The target is a polymerase nucleotidyl transferase domain-containing protein from Mesorhizobium, or possibly one domain of it: MTAGEIAAYLLGCCGSLGRFESYMFGSTLNGIGEDIDILVVGSVGDALSQLKQELQSASECLPLHILYMQSTEVQHTEFVTREKCVPLTQLASSVAV

The starting binder is a nanobody (VHH) of 114 residues: QVQLVESGGGLVQAEGSLRLSCLVSGDTSDATSIGWYRQAPGKQREFVARIILDRFIAYADSVRGRFTISKDNSKKTLYLQMGSLQPEDTAVYYCRLDTLRDYWGQGTQVTVSS

Predicted structure:
């Protein structure tokens, strides 16, 4: 599966995912490597707990590596910029009609 | 299965130091971060420090400058060097590994006397 196909799959099967900023990073963006690195940005709470369950179920089909960060952590580390993260919605729209 | 075992807690006077250890065993190939949390009596568990992807370090504001997180991959051990300890640092300290599921240790007690 391409990065765009993976993003579309995750957004479709994880109904809670659209409630968070989510990104792909790492070598899967370039078609290299076997692990799919996903960043989810958001606060702890019931919505995040629901998303974690959905992503655990999706991990039965995909080799997911999920990193959860709060917005302040992302800002302090500059993670999105330094890791060249791409939003899942952007990746998914590259395969949608 | 992943297991996390904390050690190094104890009683220390204010302004003192302790080093906590967390021994990690099991398959950690899908882990994205490892870190420390703490819970004082009657309070919610709070973030202390973590290492993200072996490259990024985050600290809670209350410990920045006093605590240092590190790890030794050859020993599969996470460390927390705690300096300038104050009574408000008294808590059970937990190691946490972030994978697809959350793994927690059983905790180690740190008590800082005034």
């Amino acid at each position: 599966m391409t990065a765009g196909e993976i993003a579309a799959y995750l957004l479709g099967c994880c109904g809670s995912l659209g409630r968070f900023e989510s990104y792909m990073f790492g070598s899967t963006l370039n078609g290299i490597g076997e692990d799919i690195d996903i960043l989810v940005v958001g606060s702890v709470g019931d919505a995040l707990s629901q998303l974690k369950q959905e992503l655990q179920s999706a991990s039965e089909c995909l080799p997911l590596h999920i990193l959860y960060m709060q917005s302040t952590e992302v800002q302090h580390t500059e993670f999105v910029t330094r890791e060249k993260c791409v939003p899942l919605t952007q990746l998914a729209s590259s395969v949608a009609v | 299965q992943v297991q996390l075992v904390e050690s190094g807690g104890g009683l220390v006077q204010a302004e003192g130091s302790l080093r906590l250890s967390c021994l990690v065993s099991g398959d950690t190939s899908d882990a994205t971060s490892i870190g420390w949390y703490r819970q004082a009596p009657g309070k919610q568990r709070e973030f202390v420090a973590r290492i993200i992807l072996d490259r990024f370090i985050a600290y809670a504001d209350s410990v920045r400058g006093r605590f240092t997180i590190s790890k030794d991959n050859s020993k599969k051990t996470l460390y927390l060097q705690m300096g300038s300890l104050q009574p408000e640092d008294t808590a059970v300290y937990y190691c946490r590994l972030d994978t697809l599921r959350d793994y927690w240790g059983q905790g180690t007690q740190v008590t800082v006397s005034s």

The site centers on a target strand running from H65 to M69, flanked by a helix carrying K52, L55 and Q56 and by a helical region from E73 to E83. The nanobody's CDR1 meets the strand, CDR2 reaches from the strand to target F79 and E83, and CDR3 faces target I66 and K52. Numbering is sequential along each chain and follows no antibody scheme. All structures and outcomes here are computed predictions, untested by experiment. Each step is compared with the parent sequence, the best design up to that point.

The first step is F56Y/R101Q. Binder F56, in CDR2, lies against target T77, F79, R82 and E83, while R101, in CDR3, only grazes target Q56. The pair comes out ahead in the prediction and becomes the parent sequence. Y56 gives up the R82 contact but hydrogen-bonds to E83, and Q101 remains peripheral. The added hydroxyl is a plausible cause, although this step cannot separate the edits.

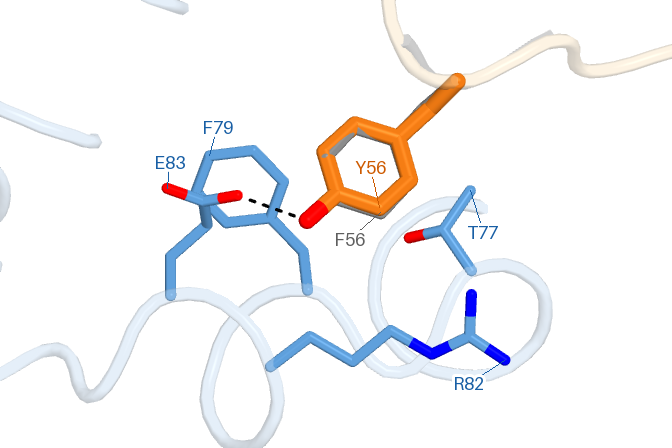
F56Y beside target T77, F79, R82 and E83, with the old side chain gray, the new one orange and target residues blue. These views use one predicted model apiece and draw its polar contacts as dashes; the text counts only contacts that most of the models share.

Next, Q101T replaces the glutamine that brushes target Q56. Computed binding is essentially unchanged, and the parent sequence stays. The shorter threonine makes no lasting contact with the target, and there was probably little to lose.

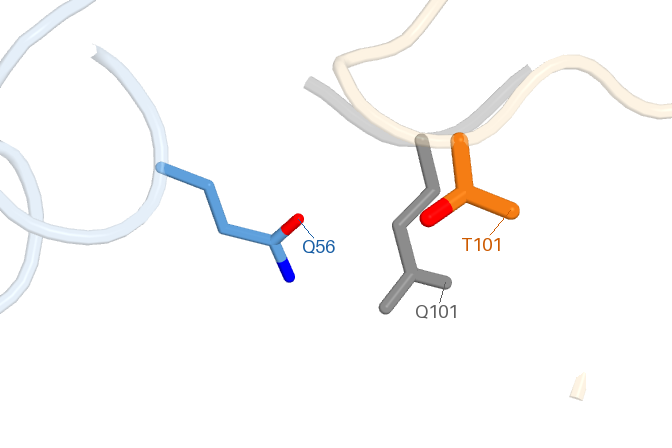
Q101T with target Q56.

D102Y removes a CDR3 aspartate that forms a salt bridge with target K52. Predicted binding is much stronger, and the edit is kept. The tyrosine rests against target K52 and Y68, and binder R96 no longer sits close to the like charge of K52. Elsewhere, binder L100 gains contact with target L55, binder R50 settles against target E73, and the backbone of binder A31 hydrogen-bonds to target H65. A lysine offers a long hydrocarbon stem as well as a charge, and covering it with a ring may be worth more than an exposed ion pair.

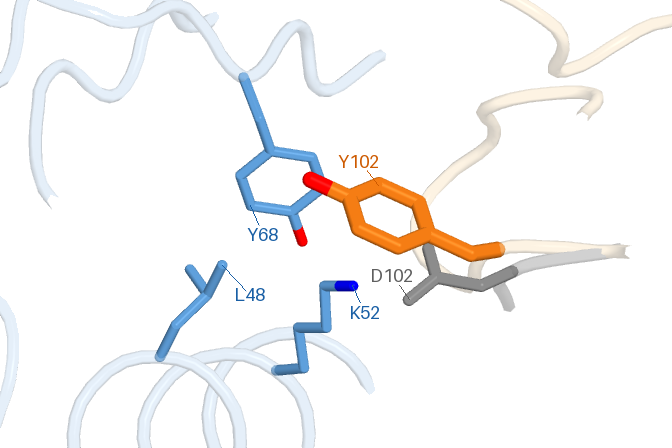
D102Y with target L48, K52 and Y68.

In CDR1, D30G strips away a side chain that barely reaches target H65. The prediction is about level, so D30 stays. Glycine has the same marginal contact, suggesting that the aspartate contributes little here.

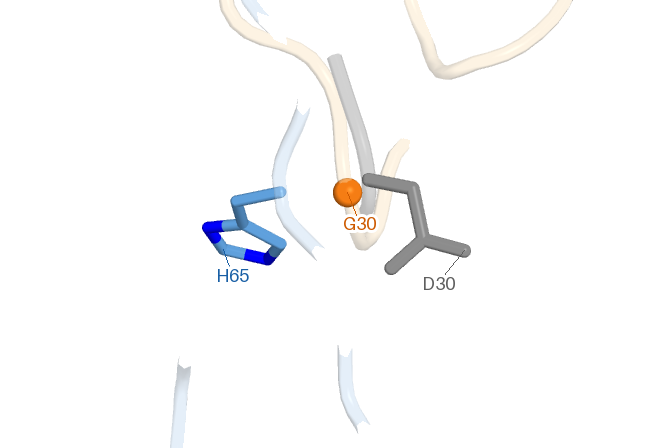
D30G with target H65.

Y56F takes the hydroxyl off the binder tyrosine that hydrogen-bonds to target E83 and leans on T77 and F79. Computed binding goes down, and tyrosine is retained. Phenylalanine recovers the contact with target R82 but cannot make the hydrogen bond. This reversal isolates position 56 and supports the hydroxyl as a source of the gain in the first step.

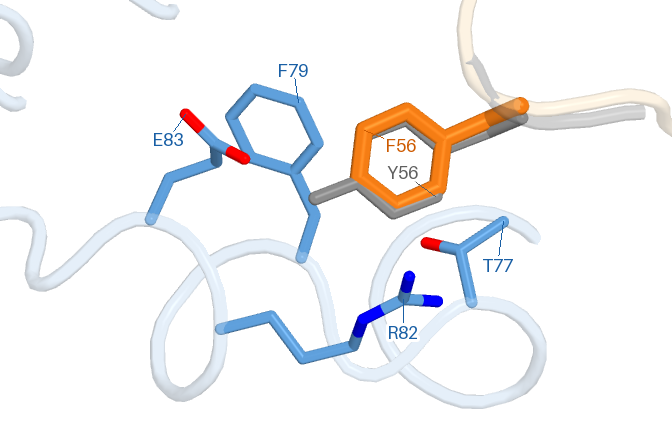
Y56F with target T77, F79, R82 and E83.

T32A trims a CDR1 threonine that lies along target H65, I66 and L67 and hydrogen-bonds to the I66 backbone. The edit is expected to reduce affinity and is dropped. Alanine touches only L67. Threonine probably suits this strand because it offers both a hydroxyl for the exposed backbone and a methyl for the neighboring side chains.

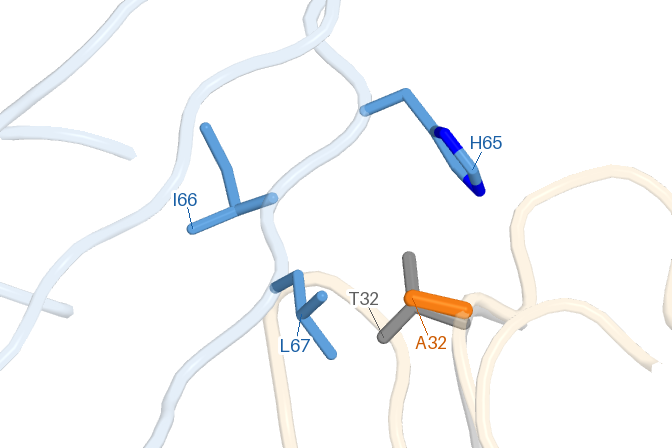
T32A with target H65, I66 and L67.

L100Y changes a CDR3 leucine nestled among target K52, L55, Q56 and I66, with its backbone hydrogen-bonded to target Y68. The variant comes out behind in the prediction, so leucine stays. Tyrosine keeps the backbone bond and the Q56 and I66 contacts but loses K52 and L55, while the backbone bond to target H65 passes from binder A31 to S29. The flat ring seems to fit between helix and strand less well than a branched aliphatic chain.

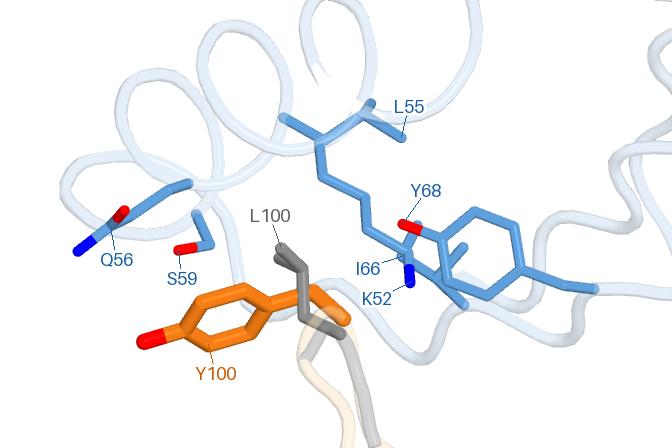
L100Y with target K52, L55, Q56, S59, I66 and Y68.

L53K/L100R puts positive charges at that same leucine and at CDR2 L53, which sits on a hydrophobic patch of target F25, L67 and F79. Predicted binding is weaker, and neither edit is kept. K53 holds on to F79 and pairs with target E83, while R100 trades the leucine's contacts for a hydrogen bond to the target L64 backbone. The nanobody shifts, gaining contacts at target M69 and E73 but separating binder T32 from target I66. New polar bonds apparently do not repay the lost packing, though the cost cannot be assigned to either edit.

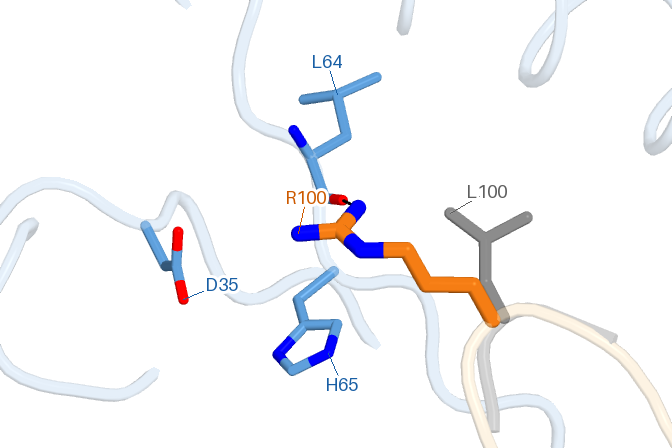
L100R with target D35, L64 and H65, the old binder laid onto the new pose.

The next step is R50N/Y102D. Binder R50, in CDR2, forms a salt bridge with target E73 and a hydrogen bond to the Y68 backbone, and binder Y102 covers target K52 and Y68. Computed binding falls steeply, and the parent sequence stands. N50 manages only a hydrogen bond to E73, D102 restores the K52 salt bridge without reaching Y68, and binder L100 loses its backbone bond to Y68. Undoing D102Y could explain a large drop by itself, so the share due to R50N is unclear.

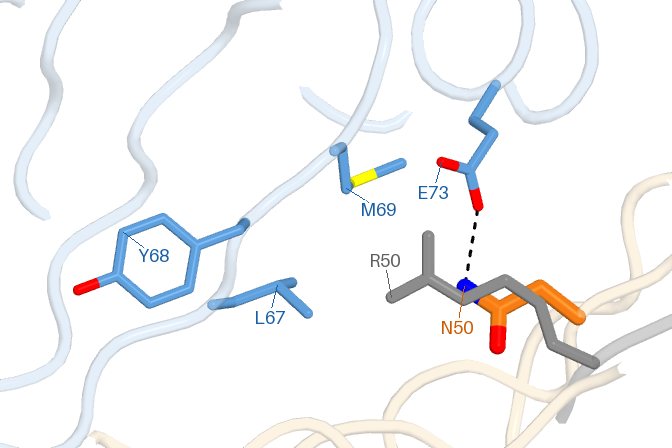
R50N with target L67, Y68, M69 and E73.

D30A/L53R alters the binder aspartate at the fringe of target H65 and the leucine on target F25, L67 and F79. This pair comes out behind in the prediction and is set aside. A30 remains marginal. R53 keeps F25 and F79 and finds a salt bridge with target D37, but loses L67, and the bond from binder A31 to H65 also goes. Since glycine was tolerated at position 30, the likelier cause is a charge on the hydrophobic patch.

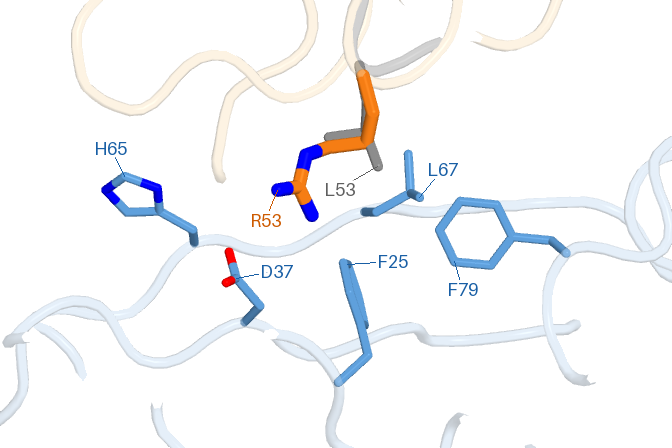
L53R with target F25, D37, H65, L67 and F79.

A58L enlarges a CDR2 alanine that only just reaches target E73. The edit is expected to enhance affinity and joins the parent sequence. Leucine spreads over target E73, H76 and T77, probably filling space along the helix that alanine left open. Binder I52 also gains contact with target M69, and binder D30 now lies against target H65 and hydrogen-bonds to it, while the A31 bond is lost.

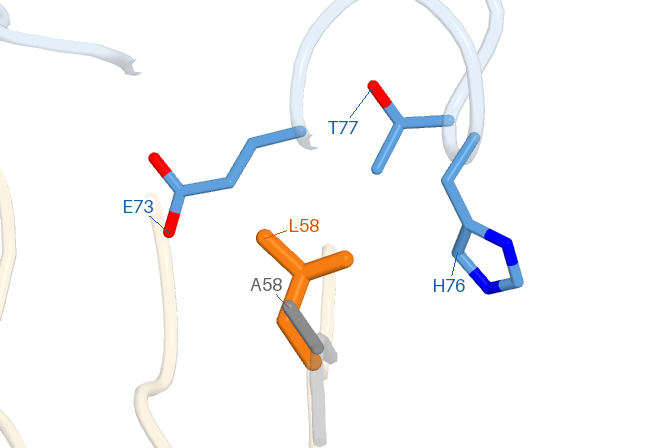
A58L with target E73, H76 and T77.

T99S/L100K changes neighbors in CDR3: T99 skims target I66 and Y68, and L100 occupies the space between I66 and the K52 helix. Predicted binding is far weaker, and both edits are discarded. S99 is as peripheral as the threonine, but K100 touches only target S59 and loses the backbone bond to Y68. Binder Y102 also leaves Y68, and Q101 loses a hydrogen bond to target Q56 that it makes in the current parent sequence. Most likely the lysine avoids burial and unsettles the loop, though the serine is not tested alone.

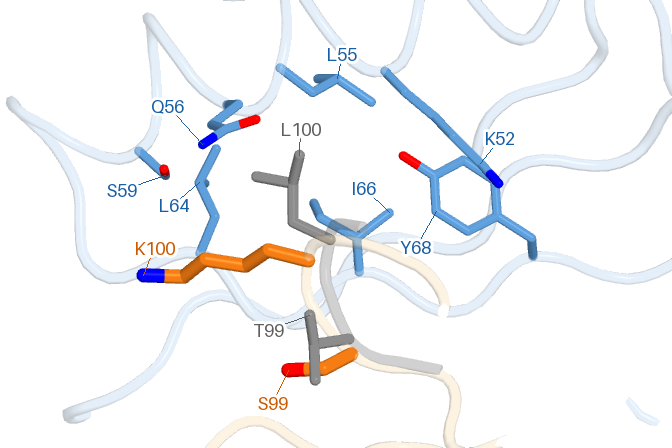
T99S/L100K with target K52, L55, Q56, S59, L64, I66 and Y68.

R55H/Y102F replaces the CDR2 arginine paired with target E83 and the tyrosine lying on target K52 and Y68. Computed binding holds about steady, and the parent sequence is unchanged. H55 has no stable target contact, whereas F102 keeps the tyrosine's partners. Unless the edits offset each other, the salt bridge is dispensable and position 102 works mainly through its ring.

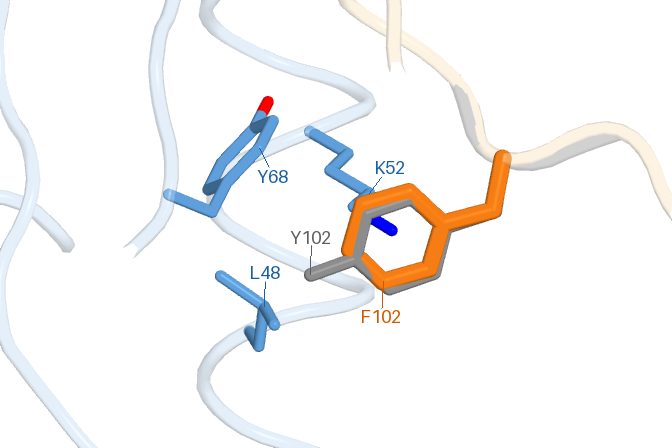
Y102F with target L48, K52 and Y68.

In R50H/Q101A, the binder's arginine linking target E73 and the Y68 backbone is exchanged along with its glutamine bonded to target Q56. The variant comes out far behind in the prediction and is not kept. It cannot be placed reliably on the target, so there are no new contacts to interpret. Histidine is shorter than arginine and mostly neutral, which makes position 50 a suspect, but Q101A may contribute.

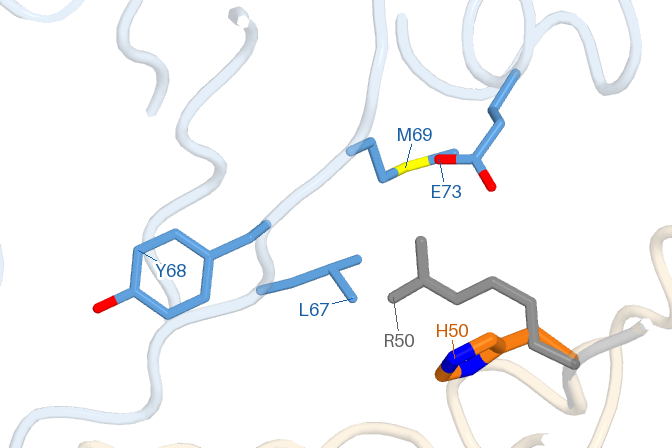
R50H with target L67, Y68, M69 and E73, the variant laid onto the earlier design's pose.

D30T revisits the CDR1 aspartate, now touching and hydrogen-bonded to target H65. Predicted binding is much the same, and D30 remains. Threonine keeps the contact without the hydrogen bond, which suggests that the bond is worth little.

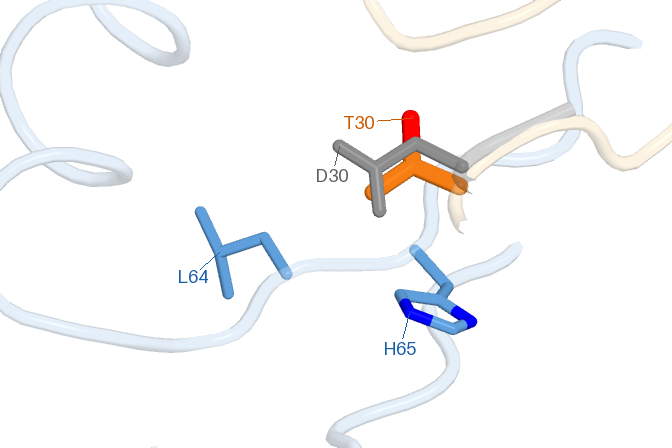
D30T with target L64 and H65.

D30Y puts a large ring in place of the same aspartate beside target H65. No real change in affinity is expected, and the edit is not adopted. Tyrosine touches target P63 as well as H65 but lacks the hydrogen bond. Such tolerance of size and charge fits a position on the rim of the interface.

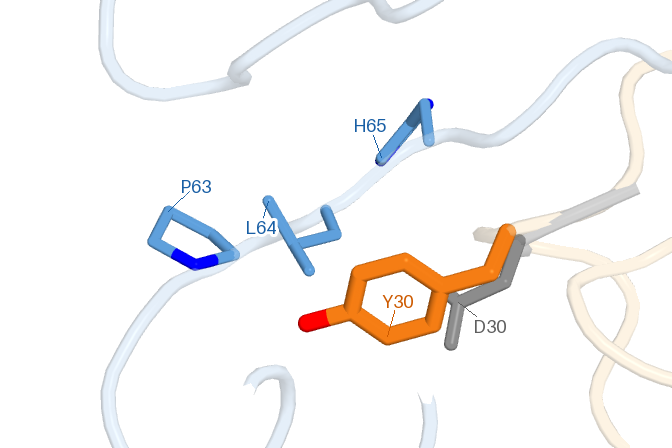
D30Y with target P63, L64 and H65.

S33N/L100F changes a CDR1 serine in glancing contact with target L67 and the leucine among target K52, L55, Q56 and I66. Computed binding goes down sharply, so the parent sequence is retained. N33 stays marginal. F100 keeps the backbone bond to target Y68 and extends to S59 and L64, but leaves K52, which binder Q101 now touches. Binder Y102 loses target Y68, and binder D30 loses target H65. The ring may win its own contacts at its neighbors' expense, although an effect of N33 cannot be excluded.

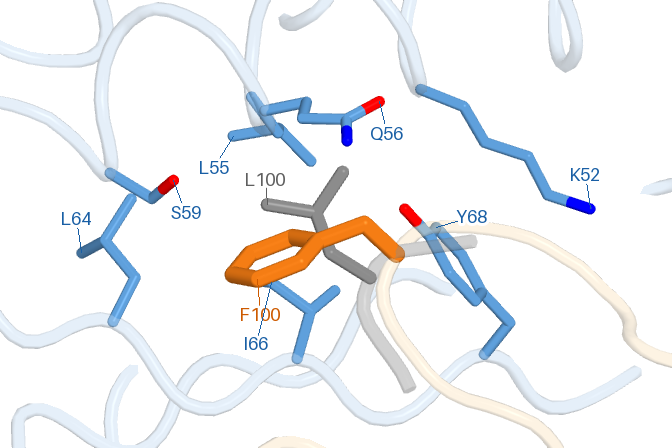
L100F with target K52, L55, Q56, S59, L64, I66 and Y68.

R50G removes the binder side chain that spans target E73 and the Y68 backbone. The edit is expected to reduce affinity greatly and is rejected. No dependable bound arrangement emerges. This step isolates position 50 and points to the arginine as an anchor, presumably through its reach and charge, though glycine may also loosen the nanobody's own strand.

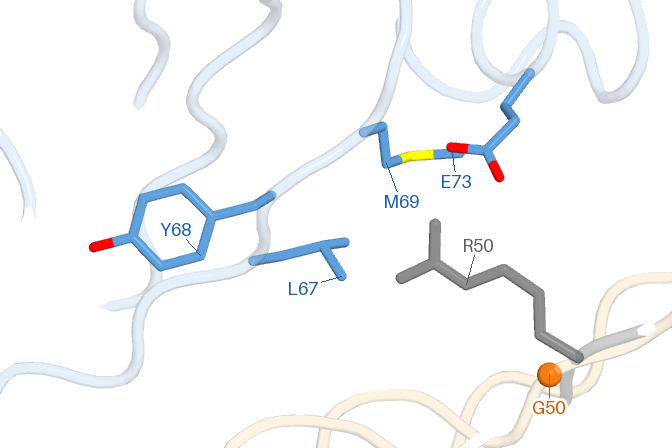
R50G with target L67, Y68, M69 and E73, the variant laid onto the earlier design's pose.

The best design overall carries F56Y/A58L/R101Q/D102Y, with a confidently modelled interface and predicted binding far stronger than at the start: QVQLVESGGGLVQAEGSLRLSCLVSGDTSDATSIGWYRQAPGKQREFVARIILDRYILYADSVRGRFTISKDNSKKTLYLQMGSLQPEDTAVYYCRLDTLQYYWGQGTQVTVSS

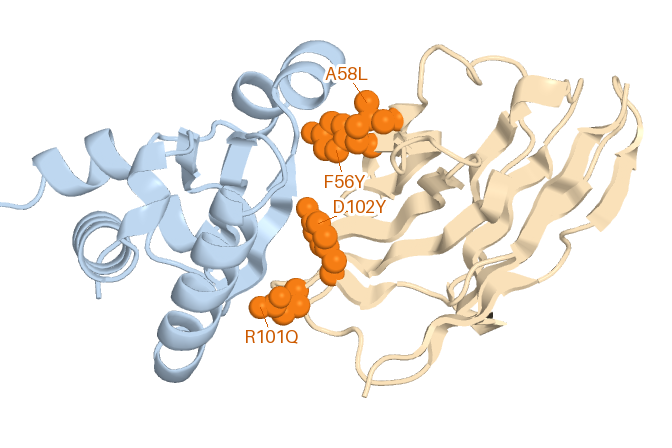
The final complex, with the target pale blue, the binder pale orange and side chains that differ from the start as orange spheres.

Against this target, the predictions favor a binder that hydrogen-bonds to the H65 to M69 strand and packs closely on both sides of it. Along the strand, that means threonine at binder position 32 and arginine at 50, the latter also pairing with target E73. Toward the target's K52 helix, they favor leucine at binder position 100 and an aromatic ring at 102, where replacing aspartate gives the largest predicted gain. On the other side, they favor leucine at 53 over target F25 and F79, tyrosine at 56 to bond with target E83, and leucine at 58 against target E73, H76 and T77.

Binder position 30 accepts varied side chains, and 55 and 101 look permissive on thinner evidence. The changes to avoid are shortening binder R50 or T32, removing the Y56 hydroxyl, and putting an aromatic ring at 100. Positive charges at 53 or 100 also look unfavorable, though they appear only in paired edits. At this site, the predictions generally prefer a well-fitted hydrophobic contact to a salt bridge gained in its place.